Engineer: The target is chorismate mutase from Carboxydothermus: MLKGIRGAITIERDQPEEVAKATRELLETIFKENNLTVNNVVAVLFTQTKDIVSAYPAKTARELGLKGIPLMSAQEPDVIGGMPRVIRVLLFVDLGADENVKHVYLKGAAKLREDLA

The starting antibody Fv, numbered sequentially along each chain, is: VH: EVQLQESGPSLVKPSQTLSLTCSVTGDSVSNHQWSWIRKFPGNKLEYMGYIRSFGSADYHPSLKSRISITRDTSKNQYYLQLNSVTTEDTATYYCARNNLEYWGQGTSVTVSS VL: DIVLTQSPATLSVTPGDSVSLSCRASQSVLVLLHWYQQKSHESPRLLIKYASTLMSGIPSRFSGSGSGTDFTLSINSVETEDFGMYFCQQAAELILTFGGGTKLEIK

In silico complex, binder last:
């Protein structure tokens, strides 16, 4: 069954090592919370706010074994009042019909969780 | 409870096609990913490939030219075909559900003339 | 492709001993490593997910640790039912791979 898993995390500073660390934490948490292996992942979409320009989250995704899976990156729309320094991800996954997905919102991005209610 | 059962020939001649069936009960083959794994003499395990809930499959690169994994949702079964077998394909073959949590009992296949 | 090297190949112990089994990956798998037990004439049984998460129904004498490239399966006070093969398996690369196994035997 095809399902979507959303996630987001904030970073404090736009540095390559901080982007990689945050992306790793987000993806590992999504994998553990949803009982995933890379075989479950069909495609991955990343977005990042315009104030994150030091690195690609997709580089970290490839280090987790996702390099054979379709990846797309985009800049998030610049909306007035939007949260700064946010990395977002949407995973398309193949899971059991009876398995409930858990969306993951870390650090400052925890404020975004309420749009799931 | 989910149960998987392998079936097929125990003896296949070199150059022939090995065909195995996995029968699934307690779950639908359209709801999960399903895998084939084999164990060689000497206890080496090889992940051969898997079929997704929507019917597409991916395979171990060393097998890609001669392997096919398919399914029949009306029979709640999925299948392994391995073409052009040699004695090196002698193994115990297992079917397994997603994340290798549920395994069949295994079926022993010997490739010999 | 990620190669998993398990050591030792064979571990001979007396029931009651505590043991550790090693799995090393050729490149980082983070915590995406699982452990299986296989007894004679049985299919593999999943013991531990994500390096350290014990599966439901597995005795607490089993534990796992590690991340990145070095992983350990520990059995505190081995019981006679624990003898058999133990495999690690990586879930970080699209086509999954297994280690060569460690045989735990009585002696």
């Amino acid at each position: 069954m095809l399902k979507g898993i959303r996630g987001a995390i904030t970073i404090e500073r736009d540095q390559p090592e901080e982007v990689a660390k945050a992306t790793r934490e987000l993806l590992e948490t999504i994998f553990k919370e949803n009982n995933l292996t890379v075989n479950n992942v069909v495609a991955v979409l990343f977005t990042q706010t315009k104030d994150i320009v030091s690195a690609y989250p997709a580089k970290t995704a490839r280090e987790l074994g996702l390099k054979g899976i379709p990846l797309m990156s985009a800049q998030e729309p610049d909306v007035i009042g939007g949260m700064p320094r946010v990395i977002r991800v949407l995973l398309f996954v193949d899971l059991g019909a009876d398995e409930n997905v858990k969306h993951v919102y870390l650090k400052g991005a925890a404020k975004l969780r309420e749009d799931l209610a | 409870e989910v149960q998987l059962q392998e079936s097929g020939p125990s003896l296949v001649k070199p150059s022939q096609t090995l065909s195995l069936t996995c029968s699934v009960t307690g779950d639908s083959v359209s709801n999960h990913q399903w895998s084939w794994i084999r164990k060689f003499p000497g206890n080496k395990l090889e992940y051969m490939g898997y079929i997704r809930s929507f019917g597409s499959a991916d395979y171990h690169p060393s097998l890609k030219s001669r392997i096919s994994i398919t399914r029949d949702t009306s029979k709640n079964q999925y299948y392994l075909q391995l073409n052009s077998v040699t004695t090196e394909d002698t193994a115990t073959y297992y079917c397994a559900r997603n994340n290798l949590e549920y395994w069949g009992q295994g079926t022993s296949v010997t490739v010999s003339s | 492709d990620i190669v998993l090297t398990q050591s030792p190949a064979t571990l001979s112990v007396t029931p009651g001993d505590s043991v550790s089994l090693s799995c090393r990956a050729s490149q980082s798998v983070l915590v995406l490593l699982h452990w299986y037990q296989q007894k004679s004439h049985e299919s593999p049984r999943l013991l531990i997910k994500y390096a350290s998460t014990l599966m439901s129904g597995i005795p607490s004498r089993f534990s796992g640790s590690g991340s990145g490239t070095d992983f350990t399966l520990s059995i505190n006070s081995v019981e006679t039912e624990d003898f058999g093969m133990y495999f690690c398996q990586q879930a970080a690369e699209l086509i999954l791979t297994f280690g060569g196994g460690t045989k735990l035997e009585i002696k």

Analyst: Every structure and every effect on binding here is computed, not measured.

Engineer: What does the first round, VH Ser53Gln/VL Leu30Asn, do?

Analyst: It is predicted to impair binding severely, so the starting design remains the incumbent. VH Ser53 hydrogen-bonds to target Asp94 and the backbone of target Met1, while VL Leu30 rests against target Arg24, Glu28 and Leu64. The variant has no reliable modelled position, so its contacts are unknown and either substitution could be responsible.

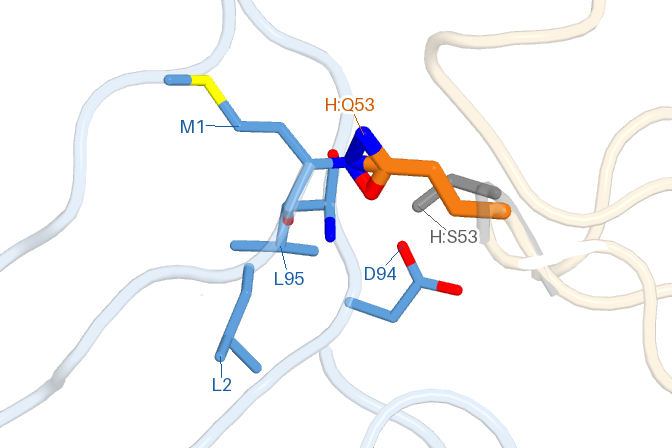
VH Ser53Gln near target Met1 and Asp94, with the old side chain gray, the new one orange and target residues blue. Dashes in these pictures mark polar contacts in a single prediction; some don't hold up in repeat predictions, and the text doesn't count them.

Engineer: How about VH Glu101His/VL Leu94Tyr?

Analyst: Predicted binding is essentially unchanged, and the pair is not kept. Neither residue at VH 101 holds a steady contact. VL Leu94 packs against target Val38 and Asn39, which tyrosine only grazes. VH Asn99 also loses its hydrogen bonds to target Asn35 and Thr37, suggesting that they contribute little.

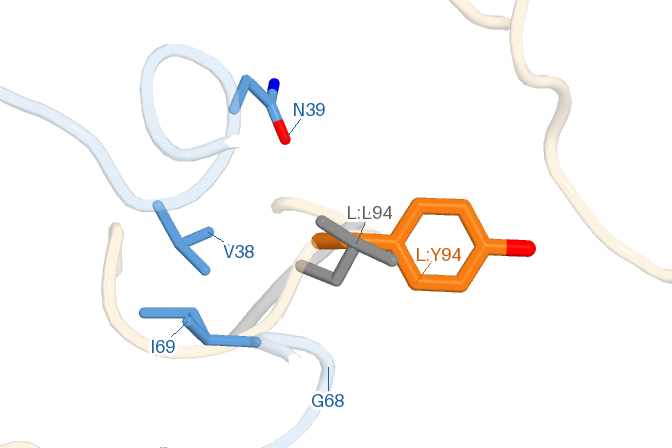
VL Leu94Tyr beside target Val38, Asn39 and Gly68.

Engineer: And VH Asn98Phe/VL Leu30Met?

Analyst: This pair is predicted to impair binding and is dropped. Methionine preserves the leucine's contacts, but phenylalanine replaces a hydrogen bond to target Asn40 with simple packing. Depriving that amide of a polar partner is a plausible cost, though VL Leu96 also loses touch with target Asn39.

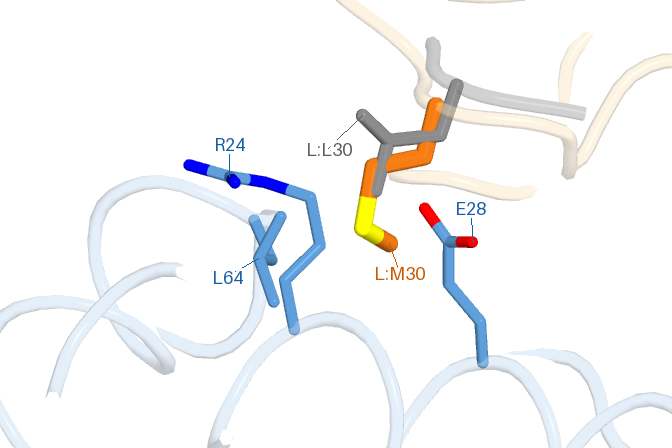
VL Leu30Met with target Arg24, Glu28 and Leu64.

Engineer: What happens with VH Tyr50Arg/VL Leu30Ile?

Analyst: Binding is predicted to stay about level, so the incumbent stands. Arginine packs against target Asn39 as tyrosine does and adds a hydrogen bond to its backbone, while isoleucine keeps the leucine's partners. VH Gln33 and VL Leu96 stop packing against that same asparagine, which may offset the gain.

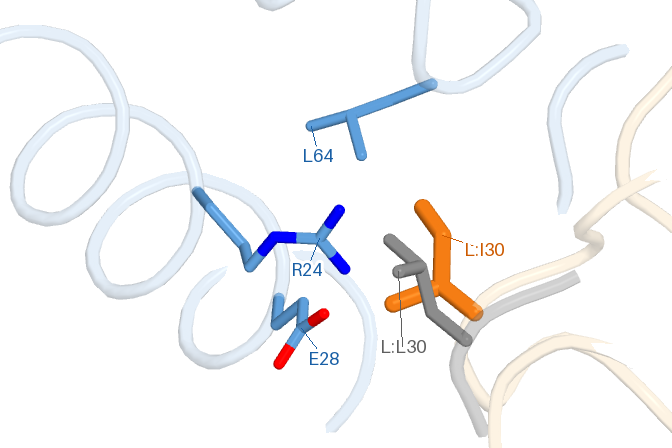
VL Leu30Ile with target Arg24, Glu28 and Leu64.

Engineer: What about VH Gln33Asn/VL Lys49Tyr?

Analyst: That is predicted to impair binding greatly, and neither is kept. VH Gln33 hydrogen-bonds to target Asp94 and the backbone of target Asn39, and VL Lys49 to target Asn35. Asparagine may be too short to bridge as glutamine does, but the modelled complex is too uncertain to check this.

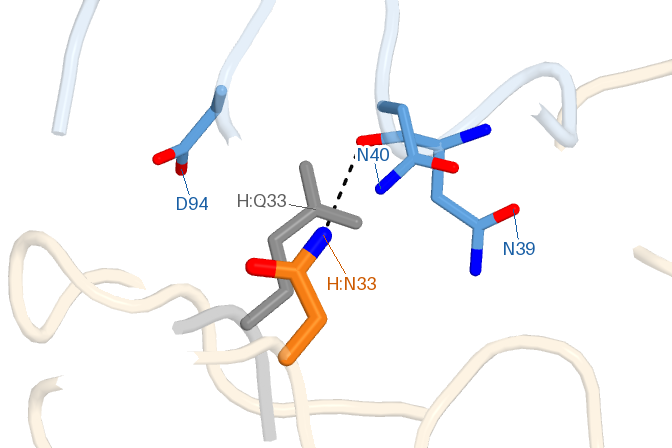
VH Gln33Asn near target Asn39, Asn40 and Asp94.

Engineer: How does VL Leu30Ile/VL Tyr50Ile fare?

Analyst: It makes no real difference to predicted binding, and the incumbent stays. VL Ile50 still meets target Lys32 and Asn35, but lacks the tyrosine's packing against target Phe31 and its hydrogen bonds to the target backbone. VL Ile30 loses target Arg24. New contacts may compensate: VH Gln33 bonds to target Asn40, and VL His34 reaches target Thr37.

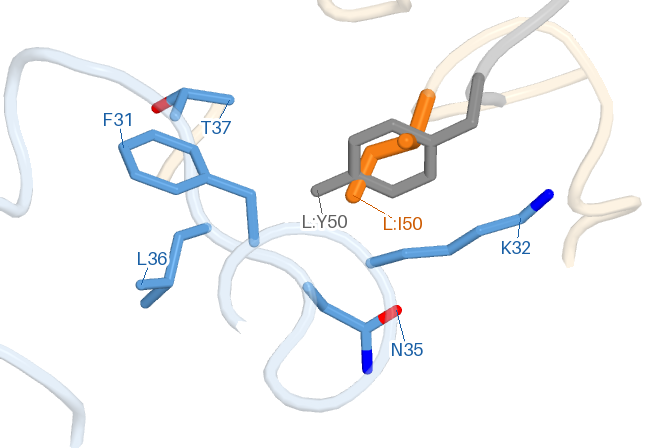
VL Tyr50Ile beside target Phe31, Lys32, Asn35 and Leu36.

Engineer: What comes of VH Asn99Gly/VL Ala92Thr?

Analyst: It is predicted to improve binding and becomes the incumbent. Glycine gives up the hydrogen bonds to target Asn35 and Thr37, and threonine, like alanine, only brushes the target around Val38 and Gly65. Elsewhere, VH Asn98 and the VL Leu94 backbone gain hydrogen bonds to target Asn39, although some packing there is lost, and VH Gln33 trades a bond with target Asp94 for one with Asn40. The benefit may be an indirect resettling of the loops, and neither substitution can be credited alone.

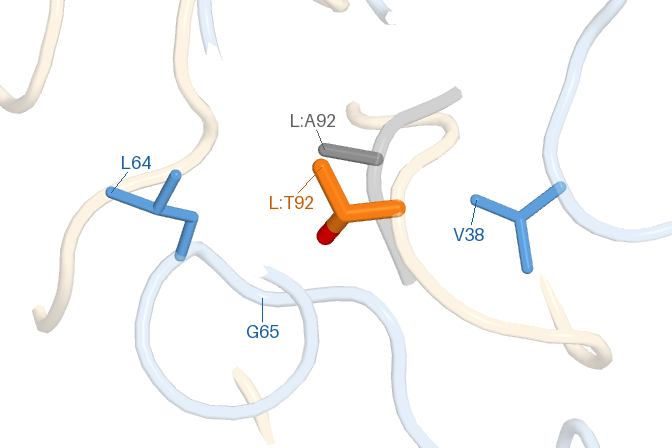
VL Ala92Thr near target Val38, Leu64 and Gly65.

Engineer: From there, what does VH Ser53Gly/VL Thr92Ala do?

Analyst: It is predicted to impair binding sharply, so serine and threonine stay. Glycine loses the serine's hydrogen bonds to target Met1 and Asp94, and neighbouring VH Phe54 comes away from target Val42. Alanine merely reduces already faint contacts. The missing hydroxyl looks the likelier cause, but the reversion may contribute.

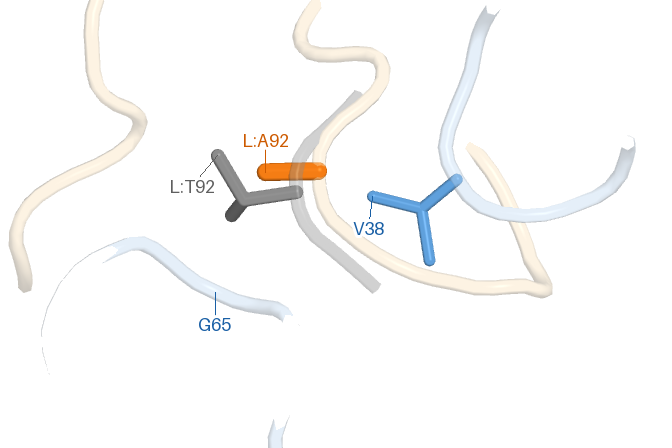
VL Thr92Ala near target Val38 and Gly65.

Engineer: And VH Asn98Trp/VH Glu101Trp?

Analyst: The tryptophans are predicted to impair binding heavily and are discarded. VH Trp98 packs against target Asn35, Asn40 and Leu95 and bonds to Asn40, while VH Trp101 hardly reaches the target. Target Asn39 loses its hydrogen bonds from VH Asn98 and VL Leu94. Added bulk seems a poor substitute for that polar network.

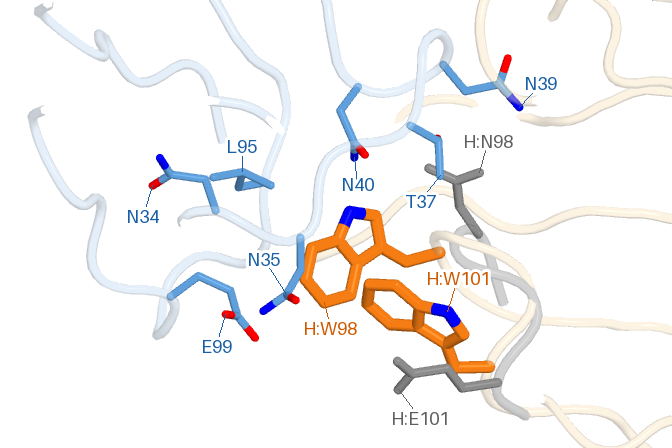
VH Asn98Trp/VH Glu101Trp with target Asn35, Asn39, Asn40 and Leu95.

Engineer: What is the result for VL Glu93Trp/VL Leu94His?

Analyst: This round is predicted to impair binding, leaving the incumbent in place. VL 93 makes only glancing contact either way. Histidine retains target Val38 but loses the leucine's packing against target Asn39 and Gly68, along with its backbone hydrogen bond to Asn39. A flat, polar ring may fit here less well than a branched aliphatic chain.

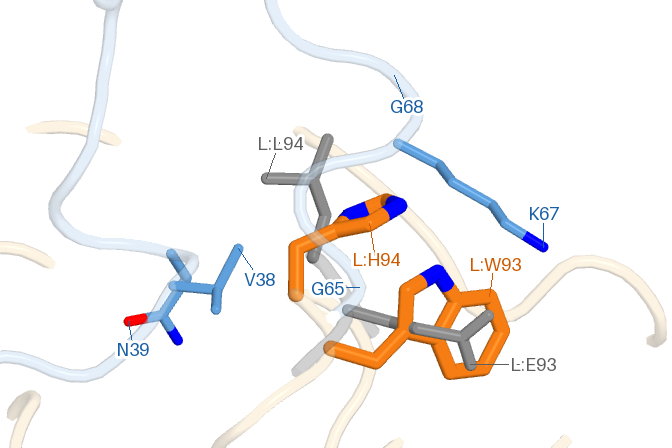
VL Glu93Trp/VL Leu94His with target Val38, Asn39, Gly65 and Gly68.

Engineer: How about VH Ser53Gln/VL Leu32Phe?

Analyst: Together they are predicted to impair binding severely and are rejected. No trustworthy bound arrangement emerges. Glutamine may be too long for the serine's place by target Met1 and Asp94, or phenylalanine may crowd target Phe31, where VL Leu32 normally rests.

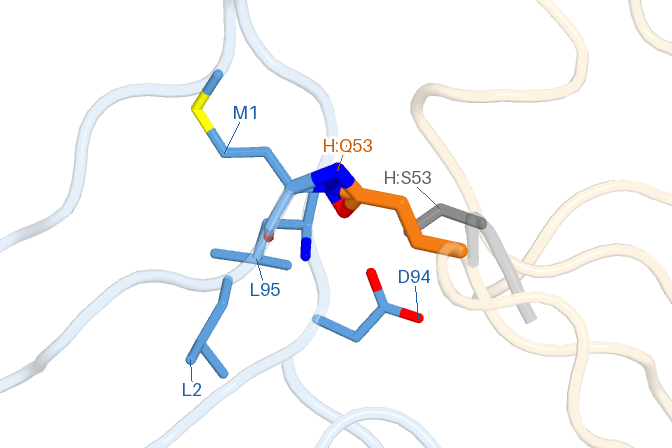
VH Ser53Gln beside target Met1, Leu2, Asp94 and Leu95.

Engineer: What does VL Leu32Met/VL Leu94Phe give?

Analyst: A large predicted impairment of binding, so both leucines remain. Methionine still meets target Phe31, but phenylalanine only skims target Val38 and Asn39, and the hydrogen bonds to Asn39 from the VL 94 backbone and VH Asn98 vanish. Those bonds are absent from the starting design, which might explain why the earlier pair containing VL Tyr94 is tolerated.

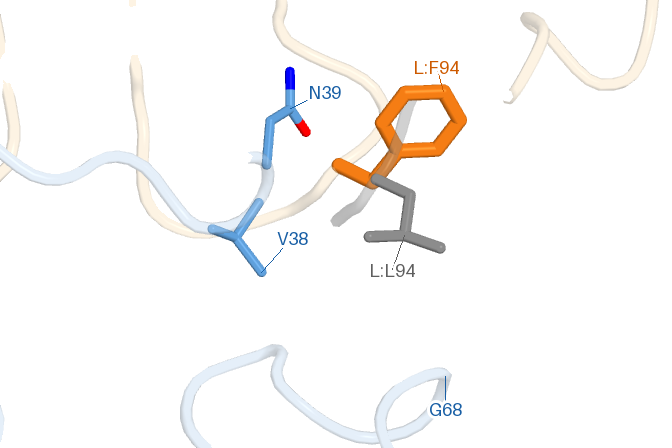
VL Leu94Phe beside target Val38, Asn39 and Gly68.

Engineer: And VH Arg52Tyr/VL Ala91Leu?

Analyst: These are predicted to impair binding strongly and are not carried forward. Leucine keeps the alanine's packing against target Thr37 and its backbone bond with target Val38, while VH 52 stays marginal. VH Phe54 loses target Val42, but the contacts do not really explain so large an effect.

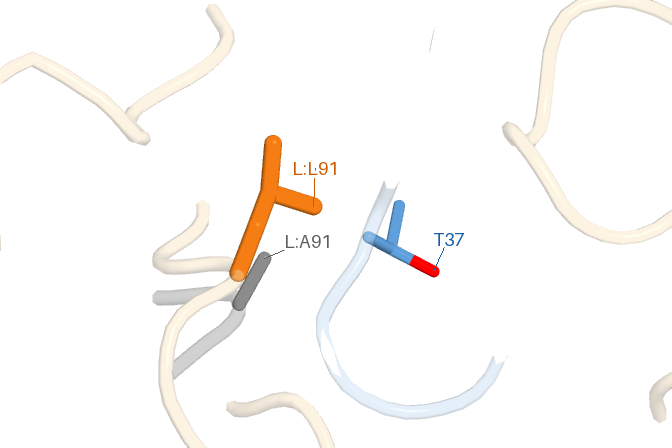
VL Ala91Leu next to target Thr37.

Engineer: What happens with VH Tyr50Phe/VH Ser53Pro?

Analyst: The pair is predicted to impair binding greatly, and the incumbent holds. The variant cannot be placed on the target with confidence. Phenylalanine could in principle still pack against target Asn39, whereas proline has neither a hydroxyl nor a backbone NH to offer target Asp94, making it the stronger suspect.

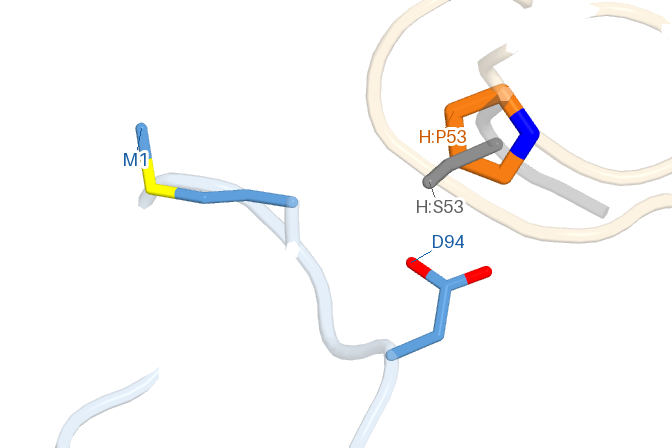
VH Ser53Pro near target Met1 and Asp94.

Engineer: How does VL Val29Ile/VL Thr53Asp fare?

Analyst: It is predicted to improve binding, and both substitutions join the incumbent. Neither original residue has a steady target contact. Now the VL Ile29 backbone hydrogen-bonds to target Arg24, and VL Asp53 lies just within reach of target Lys32. Further bonds link VL Gln27 to target Glu63, VH Asn31 to target Ala97 and VH Gln33 to target Asp94. Isoleucine may reposition CDR-L1 and aspartate may attract the lysine, but their shares cannot be separated.

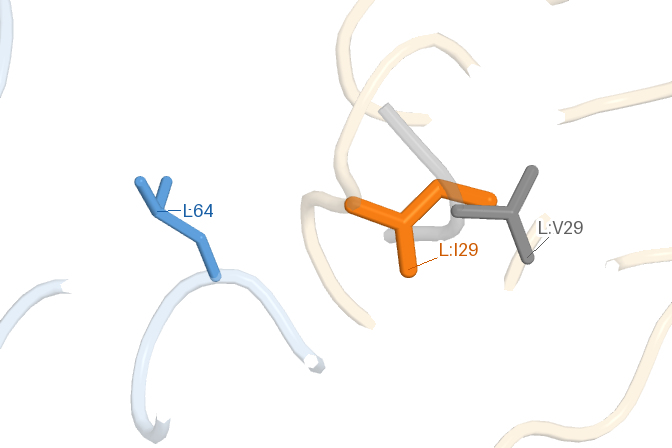
VL Val29Ile with target Leu64.

Engineer: From that design, what about VH Gln33Leu/VH Gly99Asn?

Analyst: It is predicted to impair binding and is set aside. Leucine packs against target Asn39 but cannot reproduce the glutamine's hydrogen bonds to that residue and target Asp94. VL Ser28 and VL Ile29 also lose bonds to target Arg24. VH Asn99 regains its bonds to target Asn35 and Thr37, apparently without making up the difference.

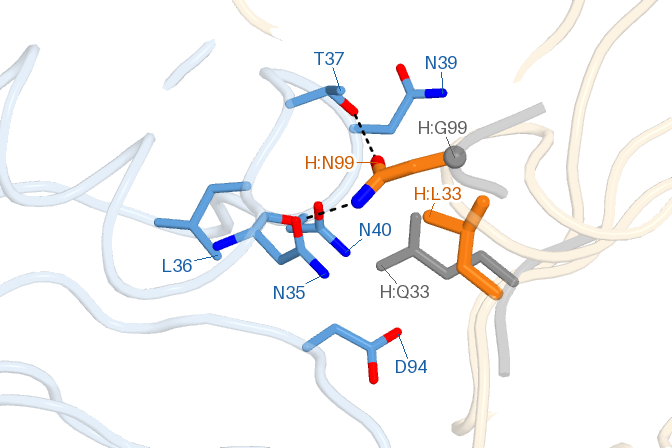
VH Gln33Leu/VH Gly99Asn with target Asn35, Thr37, Asn39 and Asp94.

Engineer: And VH Ser53Met/VL Leu32Ile?

Analyst: This combination is predicted to impair binding sharply, so it is dropped. Isoleucine maintains contact with target Phe31. Methionine lies against target Asp94, Leu95 and Gly96 but forfeits the serine's hydrogen bonds, and VH Phe54 loses target Val42. Hydrophobic contact seems unable to replace a small hydrogen-bond donor beside that carboxylate.

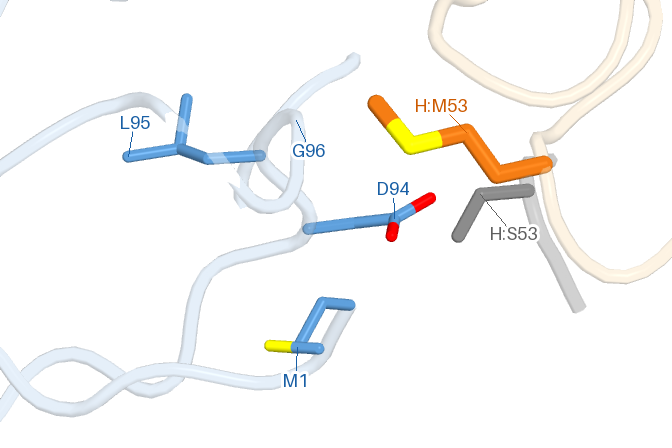
VH Ser53Met beside target Met1, Asp94, Leu95 and Gly96.

Engineer: What does VH Arg52Pro/VL Tyr50Phe do?

Analyst: It is predicted to impair binding severely and is not adopted. Phenylalanine keeps the ring packing but loses hydrogen bonds to the backbone of target Phe31 and Leu36, and CDR-L1 loses bonds to target Arg24, Glu63 and Leu64. Proline, like arginine, scarcely meets target Asp94. Since the earlier pair with VL Ile50 tolerates losing the hydroxyl, proline distorting CDR-H2 is a reasonable, unproven explanation.

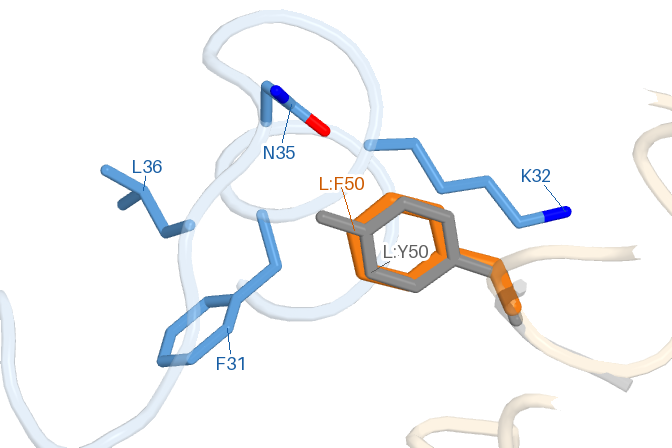
VL Tyr50Phe with target Phe31, Lys32, Asn35 and Leu36.

Engineer: Which design is best overall?

Analyst: The incumbent carrying VH Asn99Gly/VL Val29Ile/VL Thr53Asp/VL Ala92Thr, a set predicted to improve binding greatly over the start, with a confidently modelled interface. Its sequence is: VH: EVQLQESGPSLVKPSQTLSLTCSVTGDSVSNHQWSWIRKFPGNKLEYMGYIRSFGSADYHPSLKSRISITRDTSKNQYYLQLNSVTTEDTATYYCARNGLEYWGQGTSVTVSS VL: DIVLTQSPATLSVTPGDSVSLSCRASQSILVLLHWYQQKSHESPRLLIKYASDLMSGIPSRFSGSGSGTDFTLSINSVETEDFGMYFCQQATELILTFGGGTKLEIK

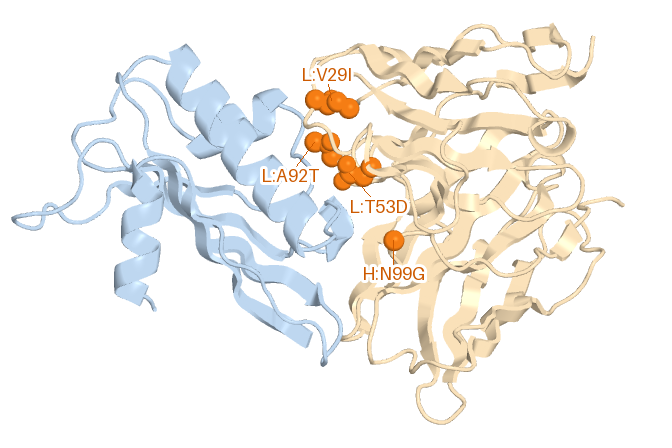
The whole final complex, with the target pale blue, the binder pale orange and side chains that differ from the start as orange spheres.

Engineer: So what does this target want from a binder?

Analyst: The predictions favor compact polar partners for target Asn39, Asn40 and Asp94: serine at VH 53, glutamine at VH 33 and asparagine at VH 98, with VH Phe54 covering target Val42 nearby. On VL they favor aliphatic packing, with Leu30 against target Leu64, Leu32 against target Phe31 and Leu94 against target Val38, supported by backbone hydrogen bonds from CDR-L1 and CDR-L3. The predicted gains come with residues that touch the target lightly, through backbone or not at all when introduced: VH Gly99 with VL Thr92, and VL Ile29 with VL Asp53.

Because the substitutions come in pairs, preferences at single positions remain inferences. With that caution, the predictions argue against replacing VH Ser53 or VH Gln33, putting proline in CDR-H2, or placing aromatic rings at VH 98 or VL 94.